Designing a minibinder against the predicted DNA-binding transcriptional regulator AlpA

The target is AlpA from Nitrosomonadales, or possibly one domain of it: MQLNIQTRTTTFLRLPKVREIAGGVASSTIWGWVKAGKFPKPIKLSENCTAWKAADVEAWAQDRIAASQDAEV

The starting binder is a 72-residue minibinder: SEFEFIAAFRQAGEQEDAREIKRLLKLFLENGMRSARARREFRDALLKHKDFIDENEELHELSEAAMKALAQ

Structure prediction before any mutation:
Amino acid sequence: MQLNIQTRTTTFLRLPKVREIAGGVASSTIWGWVKAGKFPKPIKLSENCTAWKAADVEAWAQDRIAASQDAEV
Amino acid sequence: SEFEFIAAFRQAGEQEDAREIKRLLKLFLENGMRSARARREFRDALLKHKDFIDENEELHELSEAAMKALAQ
């Protein structure tokens, strides 16, 4: 089943939505993953606005799903 | 004063002024805070603005350090 990203032009995701997609983890978990190179880096849309490209978060999620399936073998 | 620090932090939080929030967090980490009442008020202000603070990696890290220091 393909991950269903809304058909409207949502290109960027803010941290609350990113946390939801990652399974409801804490903000510190997302930032720790970014620091460790385990999660896509965000971009700054402005001085006070940090966001992730939705495509990068989707790719991360697909990679995690694939890795989980391989580990069962 | 500690009262003036807290008032400045509240204003920076209301204005979503990331540069000022960063400056004030670093100042707290450098100088500390002695009054138990001031420490409680600052902790409450940090929690009030947590969502904005958490969206900035550096502010998040500074805020976590500040909360740890306030717990001691």
């Amino acid at each position: 089943m393909q991950l269903n990203i809304q058909t409207r032009t949502t290109t960027f995701l803010r941290l609350p939505k990113v946390r939801e997609i990652a399974g409801g983890v804490a903000s510190s978990t997302i930032w720790g993953w970014v620091k460790a190179g385990k999660f896509p880096k965000p971009i700054k849309l402005s001085e006070n606005c940090t966001a992730w490209k939705a495509a990068d978060v989707e790719a991360w999620a697909q990679d995690r799903i694939a890795a989980s399936q391989d580990a069962e073998v | 004063s500690e009262f003036e620090f807290i008032a400045a932090f509240r204003q920076a939080g209301e204005q979503e002024d990331a540069r000022e929030i960063k400056r004030l967090l670093k100042l707290f980490l450098e100088n500390g805070m002695r009054s138990a009442r001031a420490r409680r008020e600052f902790r409450d202000a940090l929690l009030k603005h947590k969502d904005f603070i958490d969206e900035n990696e550096e502010l998040h890290e500074l805020s976590e350090a500040a909360m740890k220091a306030l717990a001691q």

All structures and binding effects described here are predicted by computation, and none has been measured.

Judged against the starting binder, valine in place of Ala18, in helix 2, improves predicted binding. Alanine only grazes target Asn48, whereas valine packs against it and forms a backbone hydrogen bond to it. This closer fit appears to outweigh the loss of packing between binder Phe52 and the same asparagine. The Val18 design becomes the baseline.

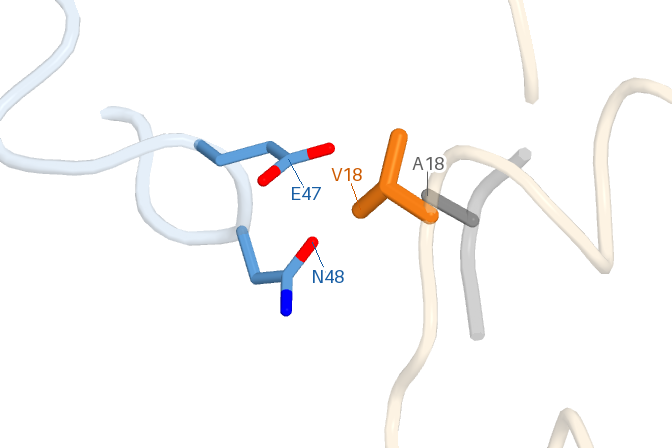
Valine (orange) in place of binder Ala18 (gray), with target Glu47 and Asn48 in blue. Only one of the repeated predictions is pictured each time, with dashes for its possible hydrogen bonds; the description keeps to bonds found in a majority of the models.

Were the binder to take on leucine in place of Phe52, in helix 3, the expected result would be a large loss of binding. Phenylalanine now just brushes target Asn48, and leucine makes no stable contact. Binder Val18 also loses its hydrogen bond to Asn48, and binder Glu55 its packing against target Pro16, so the ring may help position other interface residues.

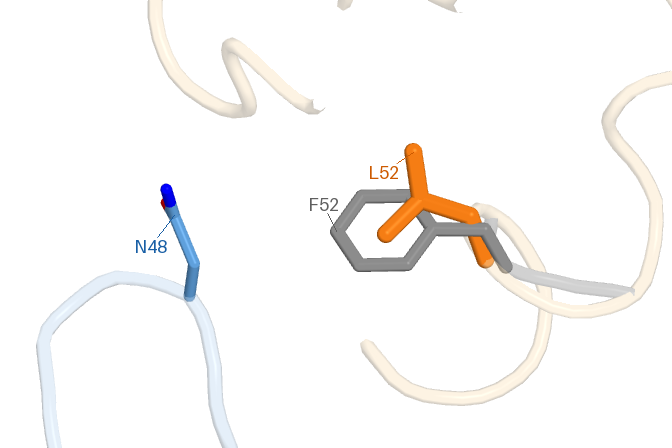
Leucine in place of binder Phe52, with target Asn48.

For glycine in place of Asp54, in helix 3, the predicted verdict is a large loss. Aspartate rests against target Ser27 and hydrogen-bonds to it, and also makes a backbone hydrogen bond to target Trp31. With glycine, the binder cannot be placed reliably on the target. Both the missing polar side chain and a more flexible backbone could contribute.

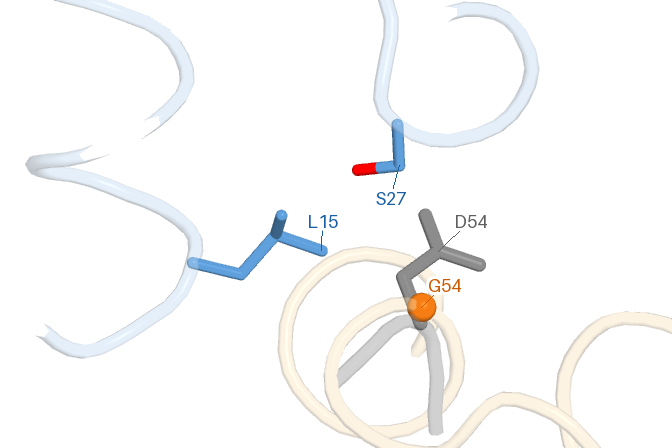
Glycine in place of binder Asp54, with target Leu15 and Ser27.

Putting leucine in place of Asp54 greatly loosens the baseline's modelled grip. Again no dependable bound structure emerges. Leucine branches like aspartate but cannot hydrogen-bond through its side chain, which suggests that shape alone is insufficient beside target Ser27.

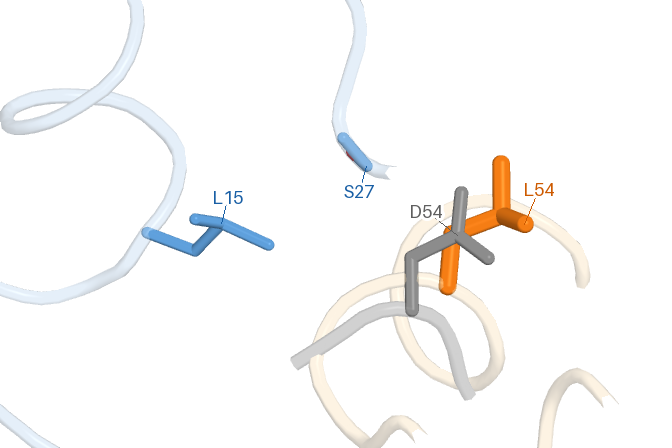
Leucine in place of binder Asp54, with target Leu15 and Ser27.

Compared with the baseline, valine in place of the loop residue Glu16 diminishes predicted binding. Either residue makes a backbone hydrogen bond to target Asn48, but with valine the corresponding bond from binder Val18 disappears. The change may disturb how the loop presents the adjoining helix.

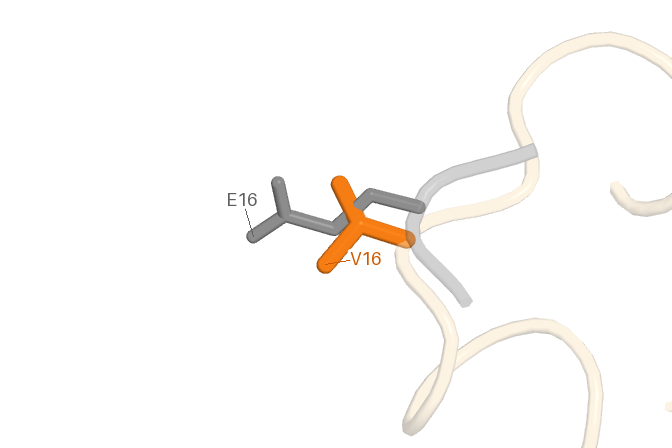
Valine in place of binder Glu16, with no target residue near enough to be drawn.

If the binder carried methionine in place of Phe52, binding would be expected to fall. The marginal contact with target Asn48 gives way to no persistent contact, and binder Glu16 and Val18 both lose their backbone hydrogen bonds to that residue. As with leucine, the effects spread, consistent with a supporting role for the aromatic ring.

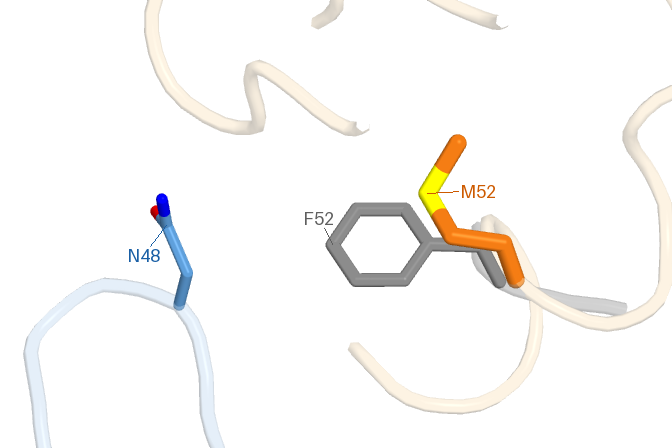
Methionine in place of binder Phe52, with target Asn48.

Tryptophan in place of Glu55, in helix 3, registers as a large predicted loss. Glutamate forms a salt bridge with target Arg14 and lies against target Leu15 and Pro16, while the tryptophan design yields no trustworthy arrangement of the complex. The bulky ring cannot pair charges with arginine and may not fit.

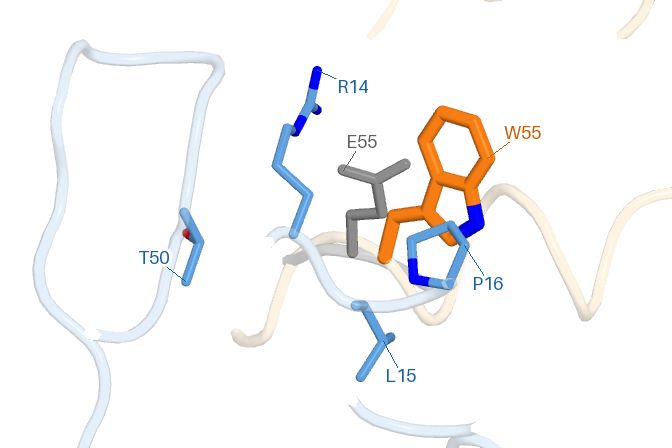
Tryptophan in place of binder Glu55, with target Arg14, Leu15, Pro16 and Thr50.

Introducing glutamine in place of Glu55 sharply weakens the baseline's computed hold. The salt bridge with target Arg14 becomes a hydrogen bond, and packing persists against target Pro16 but not Leu15. Because glutamine nearly matches glutamate in size, the negative charge is probably what this position needs.

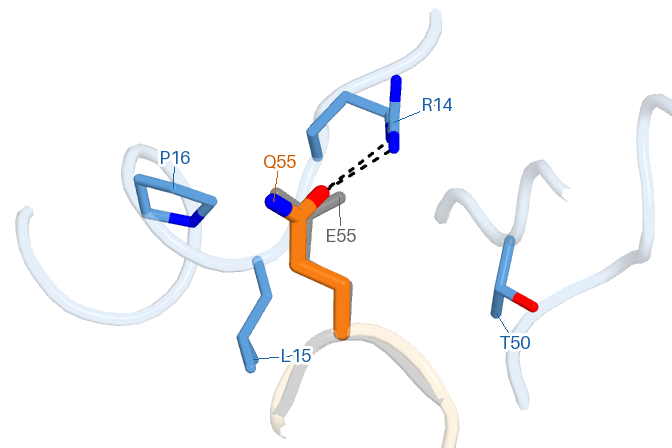
Glutamine in place of binder Glu55, with target Arg14, Leu15, Pro16 and Thr50.

Relative to the baseline, isoleucine in place of Arg19, in helix 2, reduces predicted binding. Arginine forms a salt bridge with target Glu47, whereas isoleucine merely lies against it. A hydrocarbon side chain appears to be a poorer partner for this carboxylate than a positive one.

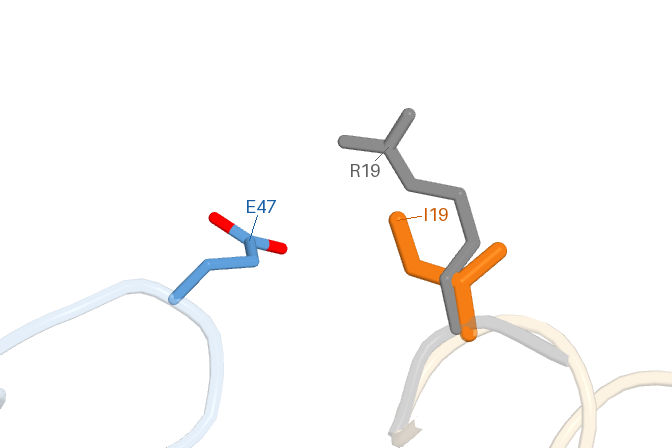
Isoleucine in place of binder Arg19, with target Glu47.

Were the binder to carry lysine in place of Glu57, in helix 4, modelled binding would drop steeply. Both residues pack against target Trp31, but binder Glu61 loses its salt bridge with target Lys35. The added positive charge may repel that lysine or compete for Glu61.

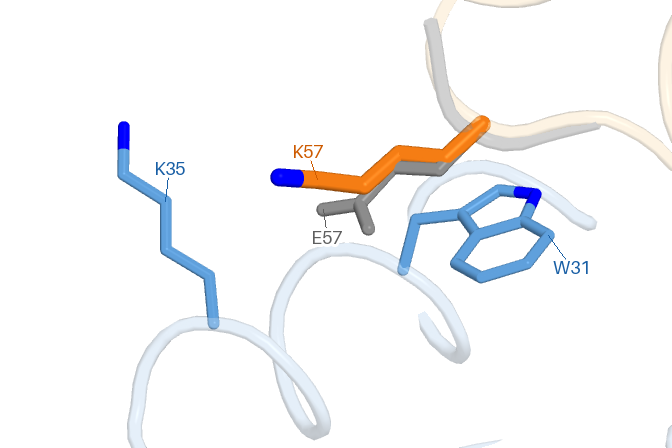
Lysine in place of binder Glu57, with target Trp31 and Lys35.

For valine in place of Asp54, the computed outcome is a large loss. Valine keeps the backbone hydrogen bond to target Trp31 and packs against target Leu15 as well as Ser27, but the hydrogen bond to Ser27 is gone. Extra nonpolar contact seems unable to make up for it.

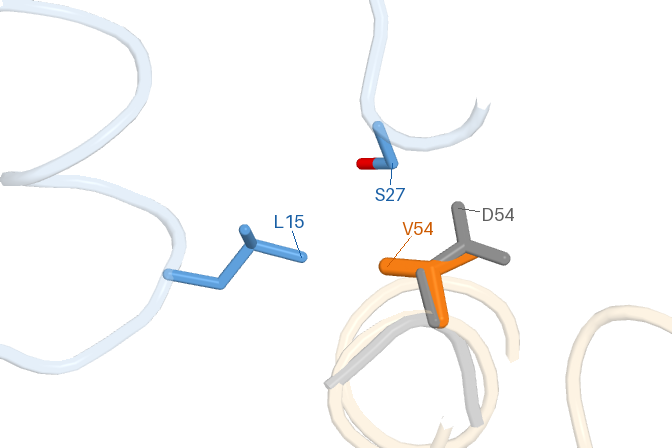
Valine in place of binder Asp54, with target Leu15 and Ser27.

Grafting phenylalanine onto the baseline in place of Asp54 markedly loosens its predicted grip. The binder's placement is too uncertain to assign contacts. Like glycine, leucine and valine, phenylalanine offers target Ser27 no polar side chain, a plausible common cause.

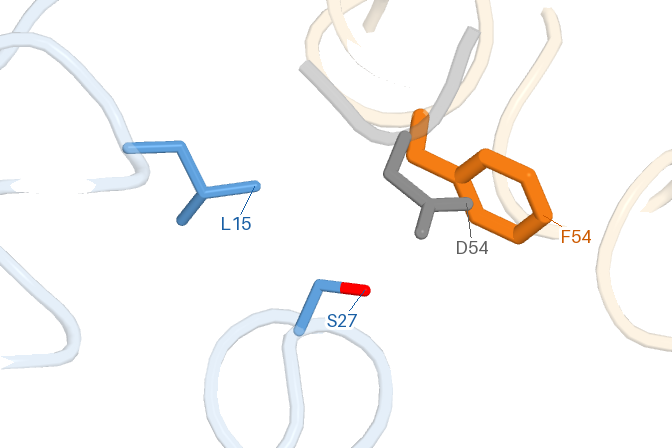
Phenylalanine in place of binder Asp54, with target Leu15 and Ser27.

Judged against the baseline, aspartate in place of Glu57 lowers predicted binding. It retains the packing against target Trp31 and even adds a salt bridge with target Lys35, so the contacts do not explain the decline. One possibility is that the shorter side chain covers the tryptophan ring less well.

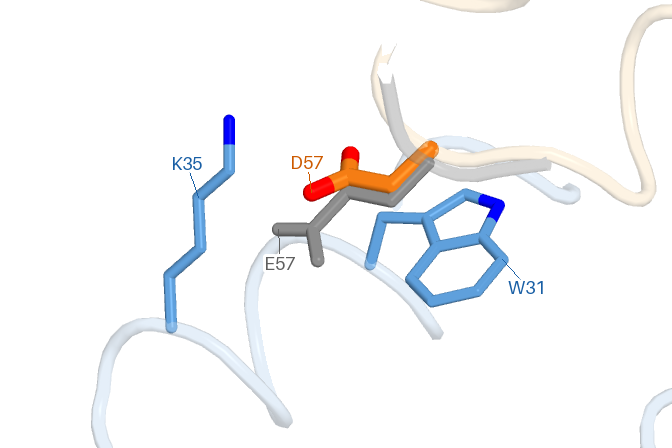
Aspartate in place of binder Glu57, with target Trp31 and Lys35.

If the binder took on methionine in place of Glu57, binding would be expected to improve. Glutamate packs against target Trp31 alone, while methionine also reaches target Lys35. Taken with the lysine and aspartate results, this suggests that a long, uncharged side chain suits the aromatic ring and the hydrocarbon stem of Lys35. Met57 joins Val18 in the baseline.

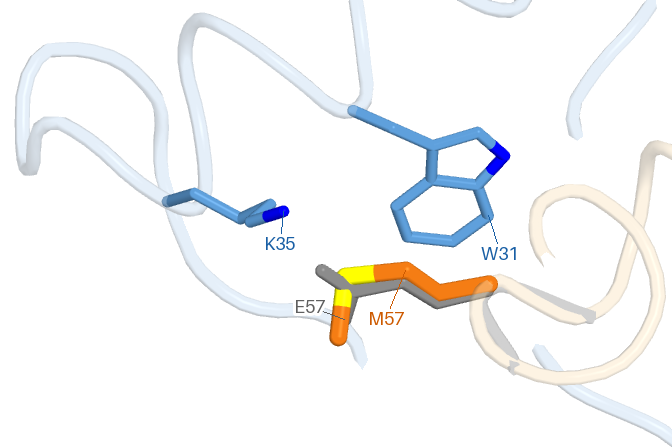
Methionine in place of binder Glu57, with target Trp31 and Lys35.

Tyrosine in place of Asn56, in the loop between helices 3 and 4, comes out as a large predicted loss. Asparagine only skims target Trp31 and Thr50. Tyrosine hydrogen-bonds to the backbone of target Asn48 and packs against Asn48, Cys49 and Thr50. These added contacts leave the loss unexplained, although accommodating the ring might strain the short loop.

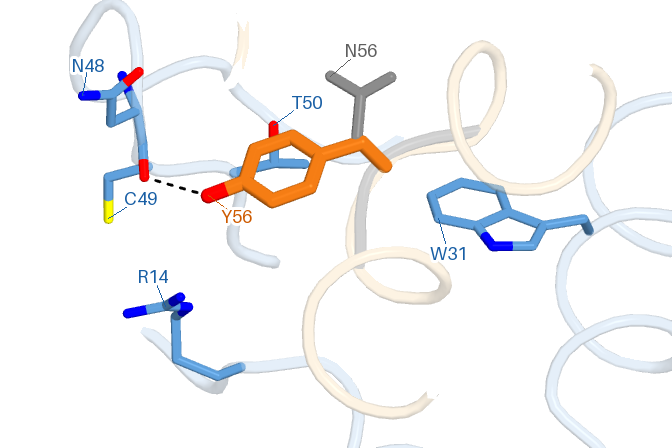
Tyrosine in place of binder Asn56, with target Arg14, Trp31, Asn48, Cys49 and Thr50.

Putting serine in place of Asp17, in the loop before helix 2, tightens the baseline's modelled grip. Both residues make only glancing contact with target Asn48, and binder Glu16 loses its backbone hydrogen bond to that asparagine, so the contacts offer no reason for the gain. Ser17 is carried forward with Val18 and Met57.

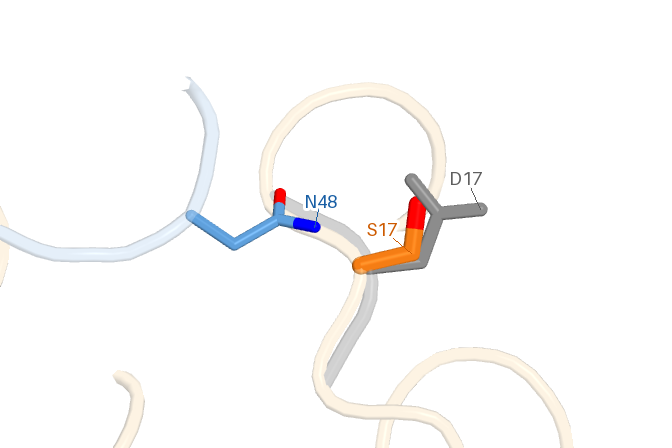
Serine in place of binder Asp17, with target Asn48.

Against this baseline, arginine in place of Glu16 diminishes predicted binding. Glutamate now has little contact with target Asn48, and arginine brings a positive charge close to target Arg14, where repulsion is likely. Since valine also fares worse here, removing the negative charge may itself carry a cost. Glu16 is retained.

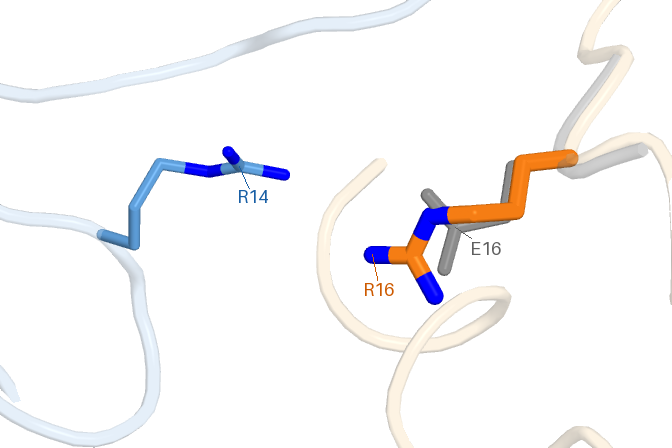
Arginine in place of binder Glu16, with target Arg14.

The best design combines Ser17, Val18 and Met57, has a confidently modelled interface, and is predicted to bind far better than the starting binder: SEFEFIAAFRQAGEQESVREIKRLLKLFLENGMRSARARREFRDALLKHKDFIDENMELHELSEAAMKALAQ

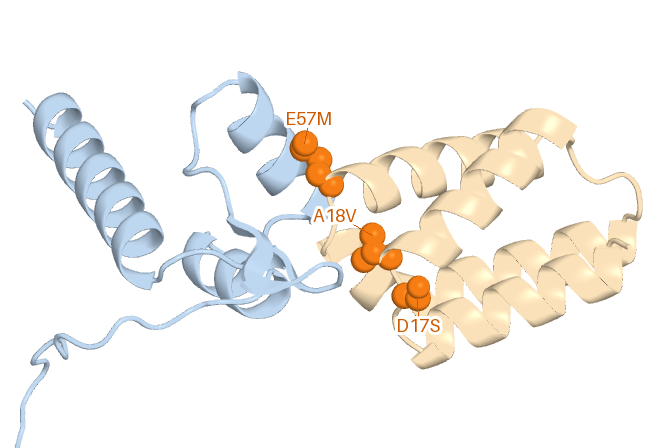
The final complex, with the target in pale blue, the binder in pale orange and the side chains that differ from the start as orange spheres.

The predictions favor a binder that keeps both acidic interface residues of helix 3: Asp54 to hydrogen-bond with target Ser27, and Glu55 to pair with target Arg14 and pack against Pro16. In helix 2, they favor a compact hydrophobic Val18 against target Asn48 and a positive Arg19 opposite target Glu47. In helix 4, they favor a long, nonpolar Met57 across target Trp31 and Lys35. Binder His60, which packs against target Ser28 and Trp31, and binder Glu61, which pairs with target Lys35, complete the modelled interface, though alternatives to them are untested.

At the binder's margins, the predictions prefer Glu16, Ser17, an aromatic Phe52 and a small Asn56, despite their scant contact with the target. They disfavor glycine or hydrophobic residues at position 54, loss of charge at 16, 19 or 55, positive charge at 16 or 57, a short acidic side chain at 57, leucine or methionine at 52, and a bulky ring at 56.